Student: The target is an E3 ubiquitin-protein ligase from Cucujiformia, possibly just one domain of it.

Target sequence: MTANIVVKCRNCRRNIIEDCENHLVNAHNLPRNKDHEVNCLSITEETNIFLNEENLPLWISNKIQEVNWSKGRLNCTECDARIGGFDFISGHKCECLENPLPPVHFIKSKVDLIKVKQ

Starting binder sequence: NLGLSDEEAEFLLERLHAAAREINKSLYELRKLEFKLEKSKEDNEAMLRFVREEMEELEYELRIVKRMIRRVRRHLGLPPSEQEIYEEEFENN

This is the structural model for those sequences.
Amino acid sequence: MTANIVVKCRNCRRNIIEDCENHLVNAHNLPRNKDHEVNCLSITEETNIFLNEENLPLWISNKIQEVNWSKGRLNCTECDARIGGFDFISGHKCECLENPLPPVHFIKSKVDLIKVKQ
Amino acid sequence: NLGLSDEEAEFLLERLHAAAREINKSLYELRKLEFKLEKSKEDNEAMLRFVREEMEELEYELRIVKRMIRRVRRHLGLPPSEQEIYEEEFENN
């Protein structure tokens, strides 16, 4: 059923977010744990792990507030390595142009997703 | 020189940032609505026109608010805001 997922900084191994299954989406804003029959490079060649904007971790929400809901970088709170970003203003779309990209993401190569079994 | 005390300028700056946040939130929601209406097969021309007009008005207001933020920050001797720095950086990509 639903499993807990932890996102870790690849550089320092600190937990960036915990219990994030309902926090993570693909480029089409759909759950990542399900196969989707779409031909979109933003999904099939995933370079970013997107977040559900409806339930952002507080530290990320605070960063967004600091730049007035515009755009910016997300850095690991422990080691300051760049791990993602956000953009509420540019209107970027997925590769197939069928969906606006979710506004908040981690860079897949900068984080590790760890499944935590109960 | 805006003729403001530091305390008055700091208060005004907080209010201006709050306004910019609310405007950007509204623009983001309107962009999502615009996209949804454009993809719909239904006749949404009146609603699309309304959404686009609201977006234009908010974009104008945001330009005014951003200009005031720059002036108030300059009055306080502060560097450009993080918003301004990040927006410049991403526009070059």

Tutor: All the structures and binding outcomes we discuss are computed predictions, not measurements.

Student: The starting binder is our reference. Does changing its arginine 21 to glutamate and tyrosine 86 to lysine make the association less stable?

Tutor: Yes, it is predicted to be less stable. In the binder's first helix, Arg21 lies against target Gln65, Asn68 and Trp69, and the shorter glutamate loses Gln65. In the third helix, Tyr86 covers target Val67, Lys71, Gly72 and Arg73, whereas lysine only grazes Lys71, perhaps because like charges repel.

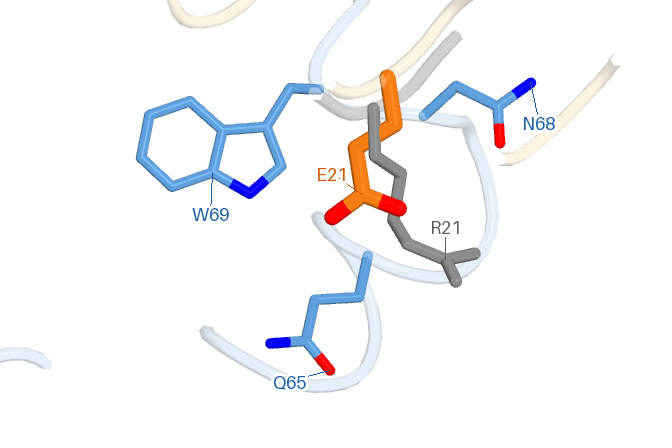
Arginine 21 to glutamate near target Gln65, Asn68 and Trp69, with the old side chain gray, the new one orange and target residues blue. Dashes in these pictures mark polar contacts in a single prediction; the discussion ignores those that don't recur across predictions.

Student: What's the verdict on glutamate 29 to aspartate, arginine 31 to aspartate, glutamate 82 to alanine and glutamate 91 to glutamine?

Tutor: Very unfavorable: predicted binding is much weaker, with no reliable placement on the target. Binder Arg31 normally hydrogen-bonds to the backbone of target Phe88 and rests against Ile89. Aspartate is short and cannot donate that bond, a plausible cause among the four changes.

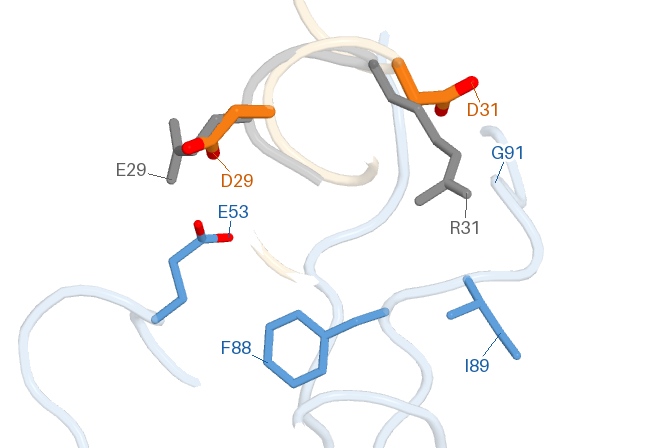
Arginine 31 to aspartate and glutamate 29 to aspartate, with target Glu53, Phe88, Ile89 and Gly91.

Student: Do lysine 25 to serine and tyrosine 86 to tryptophan reduce affinity?

Tutor: Yes, they sharply reduce predicted affinity. Serine keeps the lysine's contact with target Trp69. The tryptophan still meets target Lys71, Gly72 and Arg73 but misses Val67, while binder Gln83 loses Val67 and its hydrogen bond to target Asn68. The larger ring may unsettle the third helix.

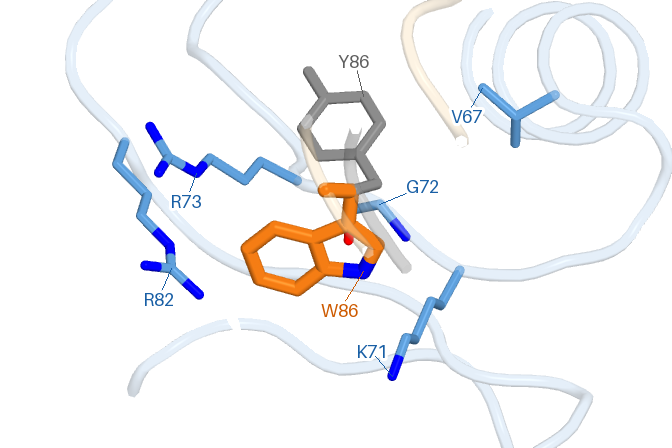
Tyrosine 86 to tryptophan, with target Val67, Lys71, Gly72, Arg73 and Arg82.

Student: Is the mutant with tyrosine 28 to isoleucine and phenylalanine 90 to glutamine a stronger binder?

Tutor: No, it is predicted to be far weaker, and its position is uncertain. Binder Tyr28 hydrogen-bonds to target Glu53 and nestles against Phe88 and Pro103, while binder Phe90 lies over target Lys71, Gly72 and Arg73. Both flat rings go, and isoleucine offers no hydrogen bond, so either change could be responsible.

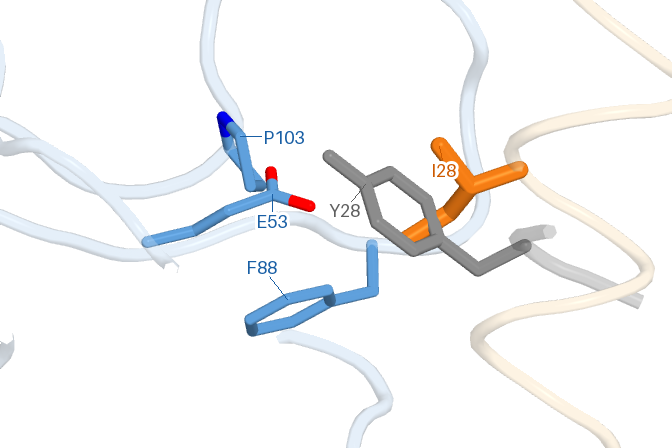
Tyrosine 28 to isoleucine, with target Glu53, Phe88 and Pro103.

Student: Which way does binding move with lysine 32 to glutamine, glutamate 82 to arginine, glutamate 89 to asparagine and phenylalanine 90 to arginine?

Tutor: Steeply downward in the prediction, with no trustworthy arrangement. Neutral side chains cannot keep the salt bridges from binder Lys32 to target Glu53 and from binder Glu89 to target Arg73. Arginine at 90 also brings positive charge to an already positive patch.

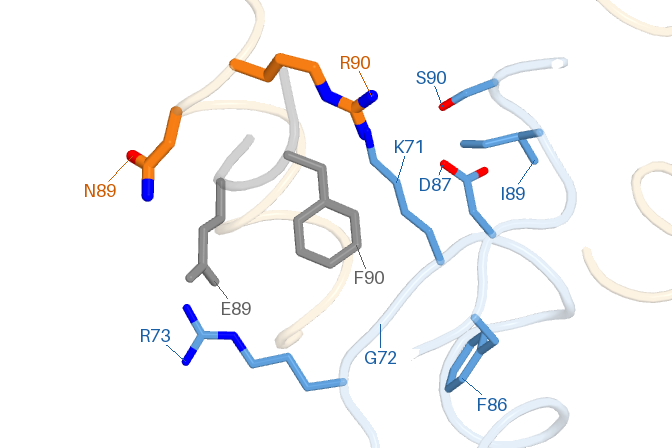
Phenylalanine 90 to arginine and glutamate 89 to asparagine, laid onto the reference pose near target Lys71, Gly72 and Arg73.

Student: True or false: histidine 17 to asparagine, tyrosine 28 to alanine, glutamine 83 to glutamate and glutamate 89 to aspartate alter binding very little.

Tutor: False; modelled binding deteriorates greatly. Binder Asn17 preserves the hydrogen bond to target Asn68, but Ala28 merely brushes target Phe88, giving up Glu53 and Pro103. Binder Glu83 keeps only target Ser70, and the shortened Asp89 loses the bridge to target Arg73. The damage spans both contacting helices.

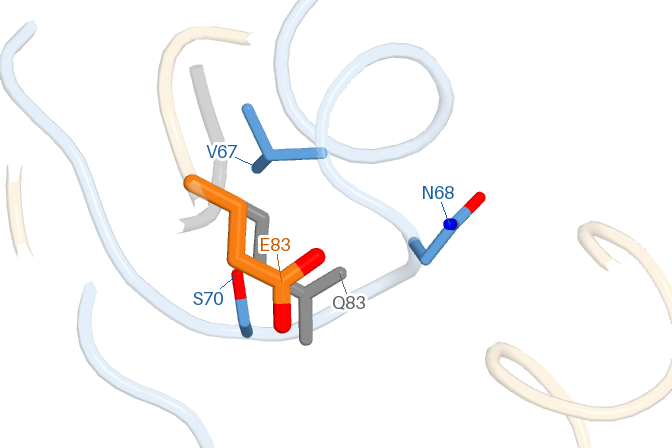
Glutamine 83 to glutamate, with target Val67, Asn68 and Ser70.

Student: Do arginine 21 to lysine and tyrosine 86 to phenylalanine destabilize the complex?

Tutor: Yes, the predicted association is less stable. The lysine gains a hydrogen bond to target Gln65 but leaves Trp69. Without the hydroxyl, the ring at 86 keeps just target Lys71 and Gly72, and binder Gln83 again loses target Val67 and the bond to Asn68. Even conservative swaps can disturb a neighbor.

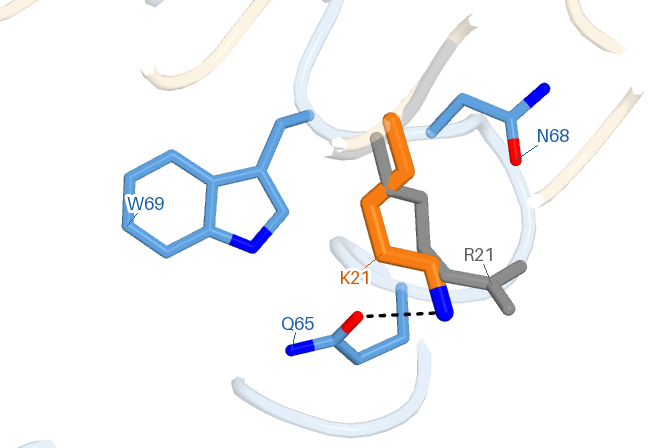
Arginine 21 to lysine, with target Gln65, Asn68 and Trp69.

Student: How do you judge leucine 37 to alanine, arginine 71 to lysine, glutamate 82 to proline and glutamate 87 to aspartate?

Tutor: Indifferent: no real change is predicted, so the reference stays. Binder positions 37 and 71 have no lasting contact with the target. Proline removes a negative charge near target Glu66, while aspartate gives up a faint touch on target Ser70 and Ile89. Small effects may cancel.

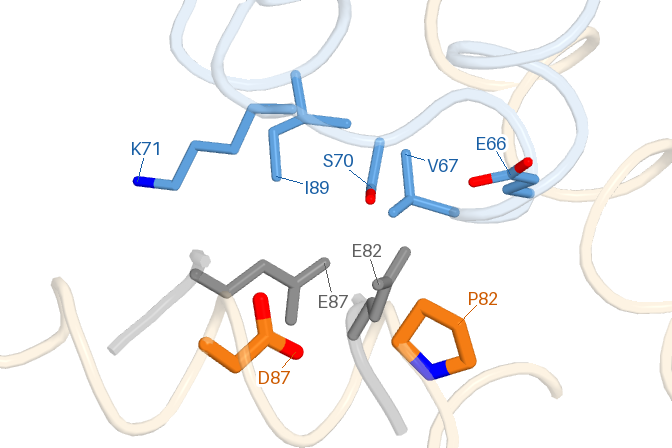
Glutamate 82 to proline and glutamate 87 to aspartate, with target Glu66, Val67, Ser70, Lys71 and Ile89.

Student: Is affinity lowered by arginine 21 to leucine, asparagine 24 to lysine, phenylalanine 35 to methionine and glutamate 89 to alanine?

Tutor: Yes, predicted affinity falls greatly, and the binder has no dependable position. All four replace contacting residues. Binder Asn24 hydrogen-bonds to the backbone of target Asn68 beside Trp69, and binder Phe35 sits among target Lys93, Glu98, Asn99 and Pro100. Flexible lysine and methionine may fit less snugly.

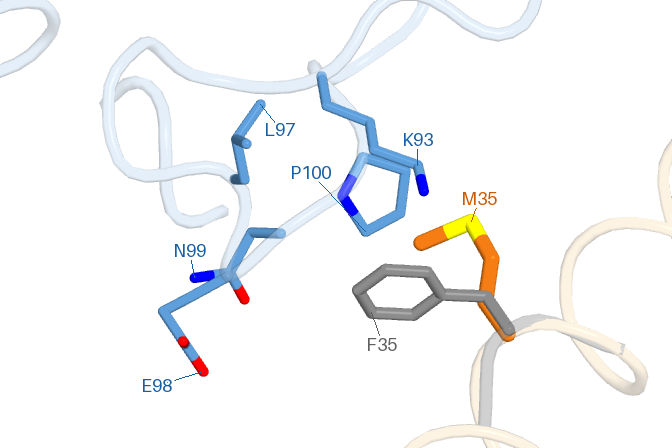
Phenylalanine 35 to methionine, laid onto the reference pose near target Lys93, Glu98, Asn99 and Pro100.

Student: Do asparagine 24 to methionine and phenylalanine 35 to leucine give a stronger binder?

Tutor: No, a much weaker one is predicted, again without a settled pose. Methionine cannot reproduce the asparagine's hydrogen bond to the target backbone at Asn68. Leucine stays hydrophobic but has a different shape from the ring, so I cannot separate the two.

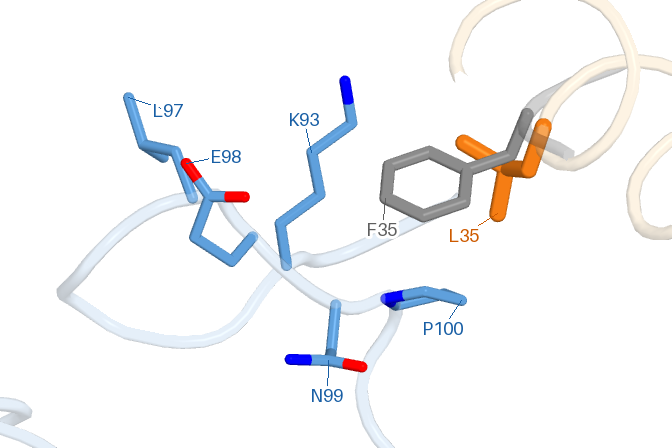
Phenylalanine 35 to leucine, laid onto the reference pose near target Lys93, Glu98, Asn99 and Pro100.

Student: In which direction do tyrosine 28 to alanine and glutamate 87 to arginine take binding?

Tutor: Far downward, by prediction, and the placement is unreliable. Alanine removes the ring that meets target Glu53, Phe88 and Pro103, while binder Glu87 has only glancing contacts to lose. That points toward position 28, though the charge reversal could also hurt.

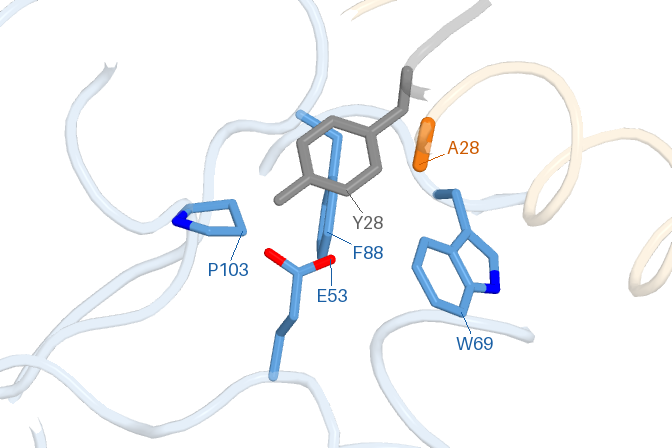
Tyrosine 28 to alanine, with target Glu53, Trp69, Phe88 and Pro103.

Student: True or false: alanine 20 to leucine, asparagine 24 to alanine, glutamine 83 to lysine and glutamate 89 to serine make little difference.

Tutor: False; expected binding is much worse, with no convincing pose. Binder Ala20, Asn24 and Gln83 all converge on target Asn68. Leucine may crowd it, alanine cannot make the side-chain hydrogen bond, and lysine replaces a neutral amide with a charge. Serine also forfeits the bridge to target Arg73.

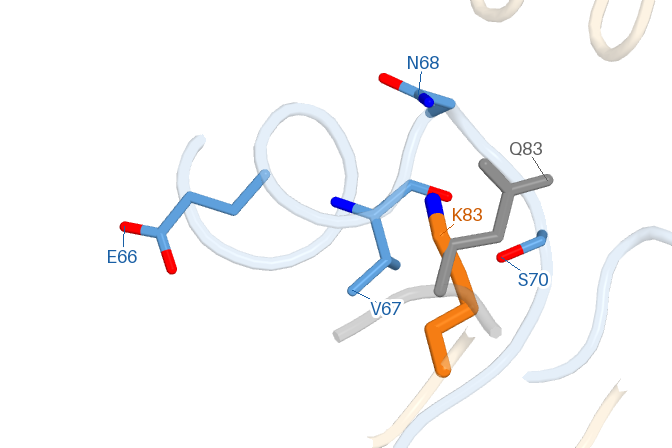
Glutamine 83 to lysine, laid onto the reference pose near target Glu66, Val67, Asn68 and Ser70.

Student: Does the association weaken with lysine 32 to tyrosine, lysine 39 to glutamine, glutamate 82 to glutamine and glutamate 89 to aspartate?

Tutor: Yes, it is predicted to be far less stable, and the pose is uncertain. The binder's lysines form salt bridges with target Glu53 and Glu98, which neither replacement can make. Shortening binder Glu89 may loosen its hold on target Arg73 too.

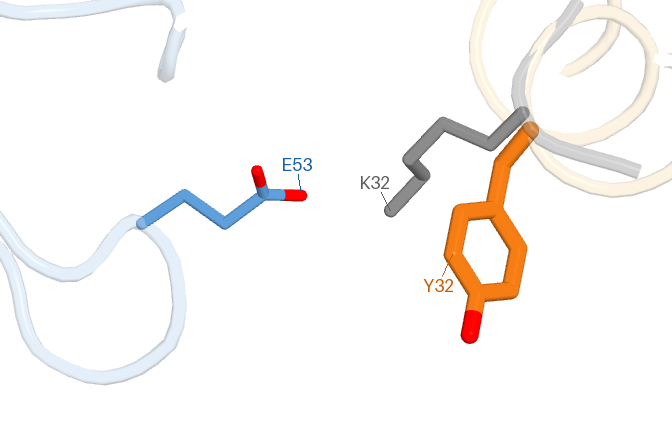
Lysine 32 to tyrosine, laid onto the reference pose beside target Glu53.

Student: What's the verdict on arginine 21 to phenylalanine, phenylalanine 35 to histidine, lysine 39 to alanine and glutamate 89 to aspartate?

Tutor: Strongly unfavorable: much weaker predicted binding and no clear placement. Histidine puts a more polar ring by target Pro100, alanine removes the charge that pairs with target Glu98, and a rigid ring replaces the long arginine by target Trp69. Any of the four changes could contribute.

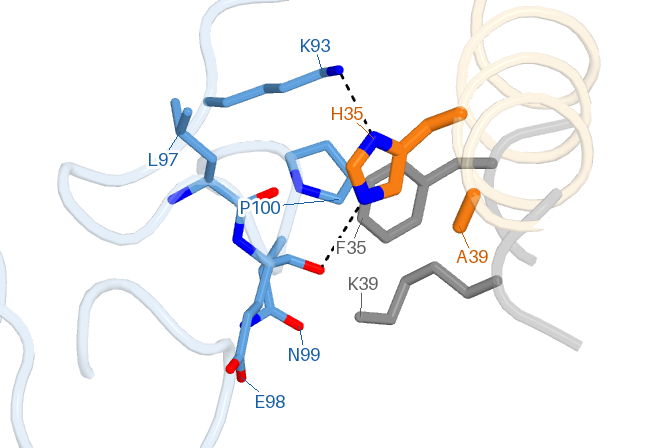
Phenylalanine 35 to histidine and lysine 39 to alanine, with target Lys93, Leu97, Glu98, Asn99 and Pro100.

Student: Do lysine 36 to tyrosine and glutamate 82 to proline reduce affinity?

Tutor: No, they raise predicted affinity, and this mutant becomes the reference. Binder Lys36 has no lasting contact, whereas tyrosine rests against target Pro100, and aromatic rings stack well on proline. Binder Pro82 only skims target Glu66 and Val67 but removes a like-charge pairing with Glu66. That proline also appears in the earlier neutral mutant, which hints at the tyrosine without isolating it.

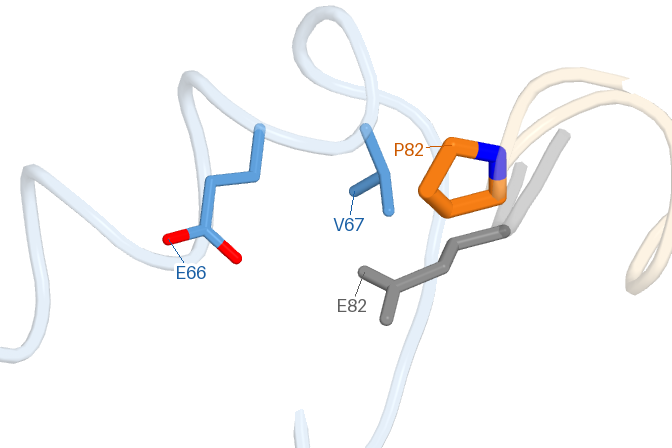
Glutamate 82 to proline, with target Glu66 and Val67.

Student: Is the mutant with arginine 15 to asparagine, tyrosine 28 to histidine, phenylalanine 35 to isoleucine and tyrosine 86 to alanine a stronger binder?

Tutor: Yes, it is predicted to be stronger, and all four changes enter the reference. Binder position 15 stays off the interface. His28 keeps the hydrogen bond to target Glu53 and the contacts with Phe88 and Pro103, so a smaller ring can apparently do the tyrosine's job. Ile35 retains target Lys93, Asn99 and Pro100, and Ala86 trades target Lys71 and Gly72 for Val67.

Nearby, binder Lys39 loses its salt bridge to target Glu98, but binder Glu38 gains one with target Lys93. Binder Lys32 now reaches target Pro100, and binder Phe90 meets target Gly72. Smaller side chains may let the helices settle better, though no single change can take the credit.

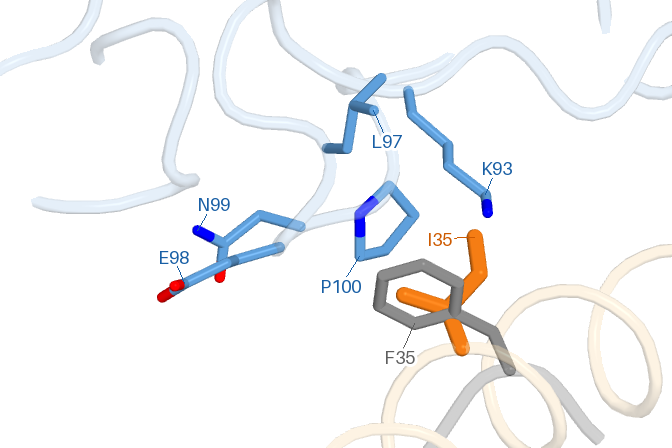
Phenylalanine 35 to isoleucine, with target Lys93, Leu97, Glu98, Asn99 and Pro100.

Student: Which way does binding go with glutamate 56 to alanine and glutamate 84 to glutamine?

Tutor: Neither way, in the prediction, and the reference stands. These positions, in the binder's second and third helices, make no sustained contact with the target before or after, which probably explains why their charges are dispensable.

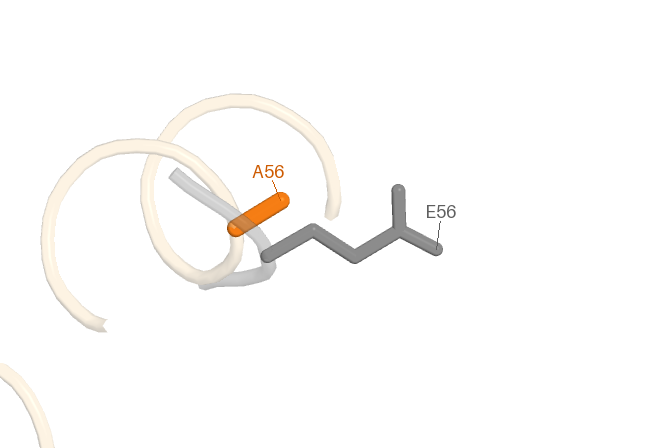
Glutamate 56 to alanine, with no target residue close enough to draw.

Student: True or false: alanine 86 to leucine, glutamate 87 to threonine, phenylalanine 90 to tyrosine and glutamate 91 to aspartate leave binding much the same.

Tutor: False; computed binding deteriorates. In this reference, binder Glu87 hydrogen-bonds to target Ser70, and threonine loses that bond. Tyr90 leaves target Lys71, keeps Gly72 and picks up Gly85, Asp87 and His105. Leu86 still touches target Val67, and Asp91 keeps the salt bridge to target Lys71 but not the close packing. The new contacts seem not to repay the looser grip on Ser70 and Lys71.

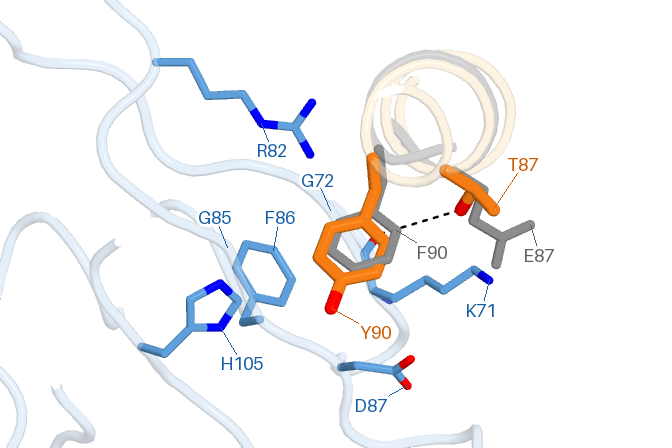
Phenylalanine 90 to tyrosine and glutamate 87 to threonine, with target residues including Lys71, Gly72, Gly85, Asp87 and His105.

Student: Do arginine 21 to isoleucine and glutamate 87 to aspartate make the association less stable?

Tutor: Yes, predicted stability drops. Isoleucine keeps the contacts with target Gln65, Asn68 and Trp69, but aspartate loses target Ser70 and Lys71. Binder Ala86, Phe90 and Glu91 also lose ties to target Val67, Gly72 and Lys71, respectively. Glutamate's reach may matter more here than in the starting design, where it hardly meets the target.

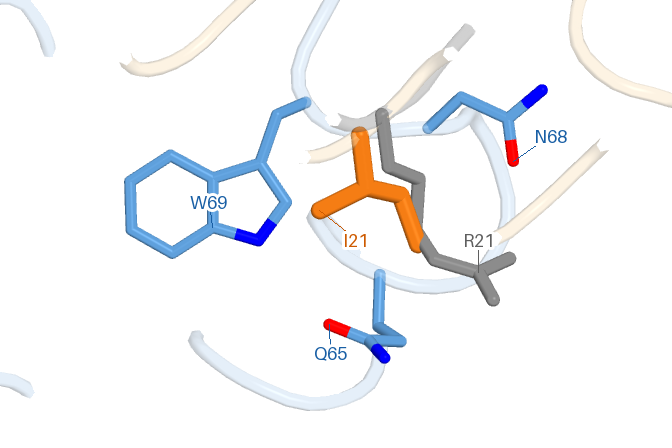
Arginine 21 to isoleucine, with target Gln65, Asn68 and Trp69.

Student: Which design comes out best overall?

Tutor: The current reference, carrying Asn15, His28, Ile35, Tyr36, Pro82 and Ala86. It is predicted to bind far better than the start, with a confidently modelled interface.

Final binder sequence: NLGLSDEEAEFLLENLHAAAREINKSLHELRKLEIYLEKSKEDNEAMLRFVREEMEELEYELRIVKRMIRRVRRHLGLPPSPQEIAEEEFENN

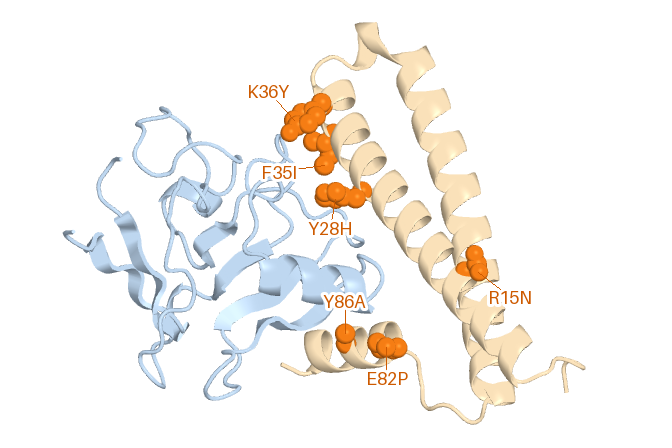
The whole final complex, with the target pale blue, the binder pale orange and side chains that differ from the start as orange spheres.

Student: So what does this target want from a binder?

Tutor: The predictions favor a two-helix grip, although every mutant combines changes, so individual roles are inferred. Around target Asn68 and Trp69, they favor hydrogen bonds from binder His17, Asn24 and Gln83, a small Ala20 and a long Arg21. Binder position 28 suits a ring that can hydrogen-bond to target Glu53 while lying against Phe88 and Pro103. Binder Arg31 holds the target backbone at Phe88 and Ile89, and binder Lys32 and Glu38 pair with target Glu53 and Lys93. Target Pro100 takes nonpolar cover from binder Ile35 and Tyr36.

On the third helix, the predictions favor a small residue at 86, phenylalanine at 90, and full-length glutamates at 87, 89 and 91 facing target Ser70, Lys71 and Arg73. They argue against removing the ring at 28, replacing Asn24, stripping the charge from 31 or 32, shortening those glutamates once they engage the target, and bringing positive charge toward target Lys71 and Arg73.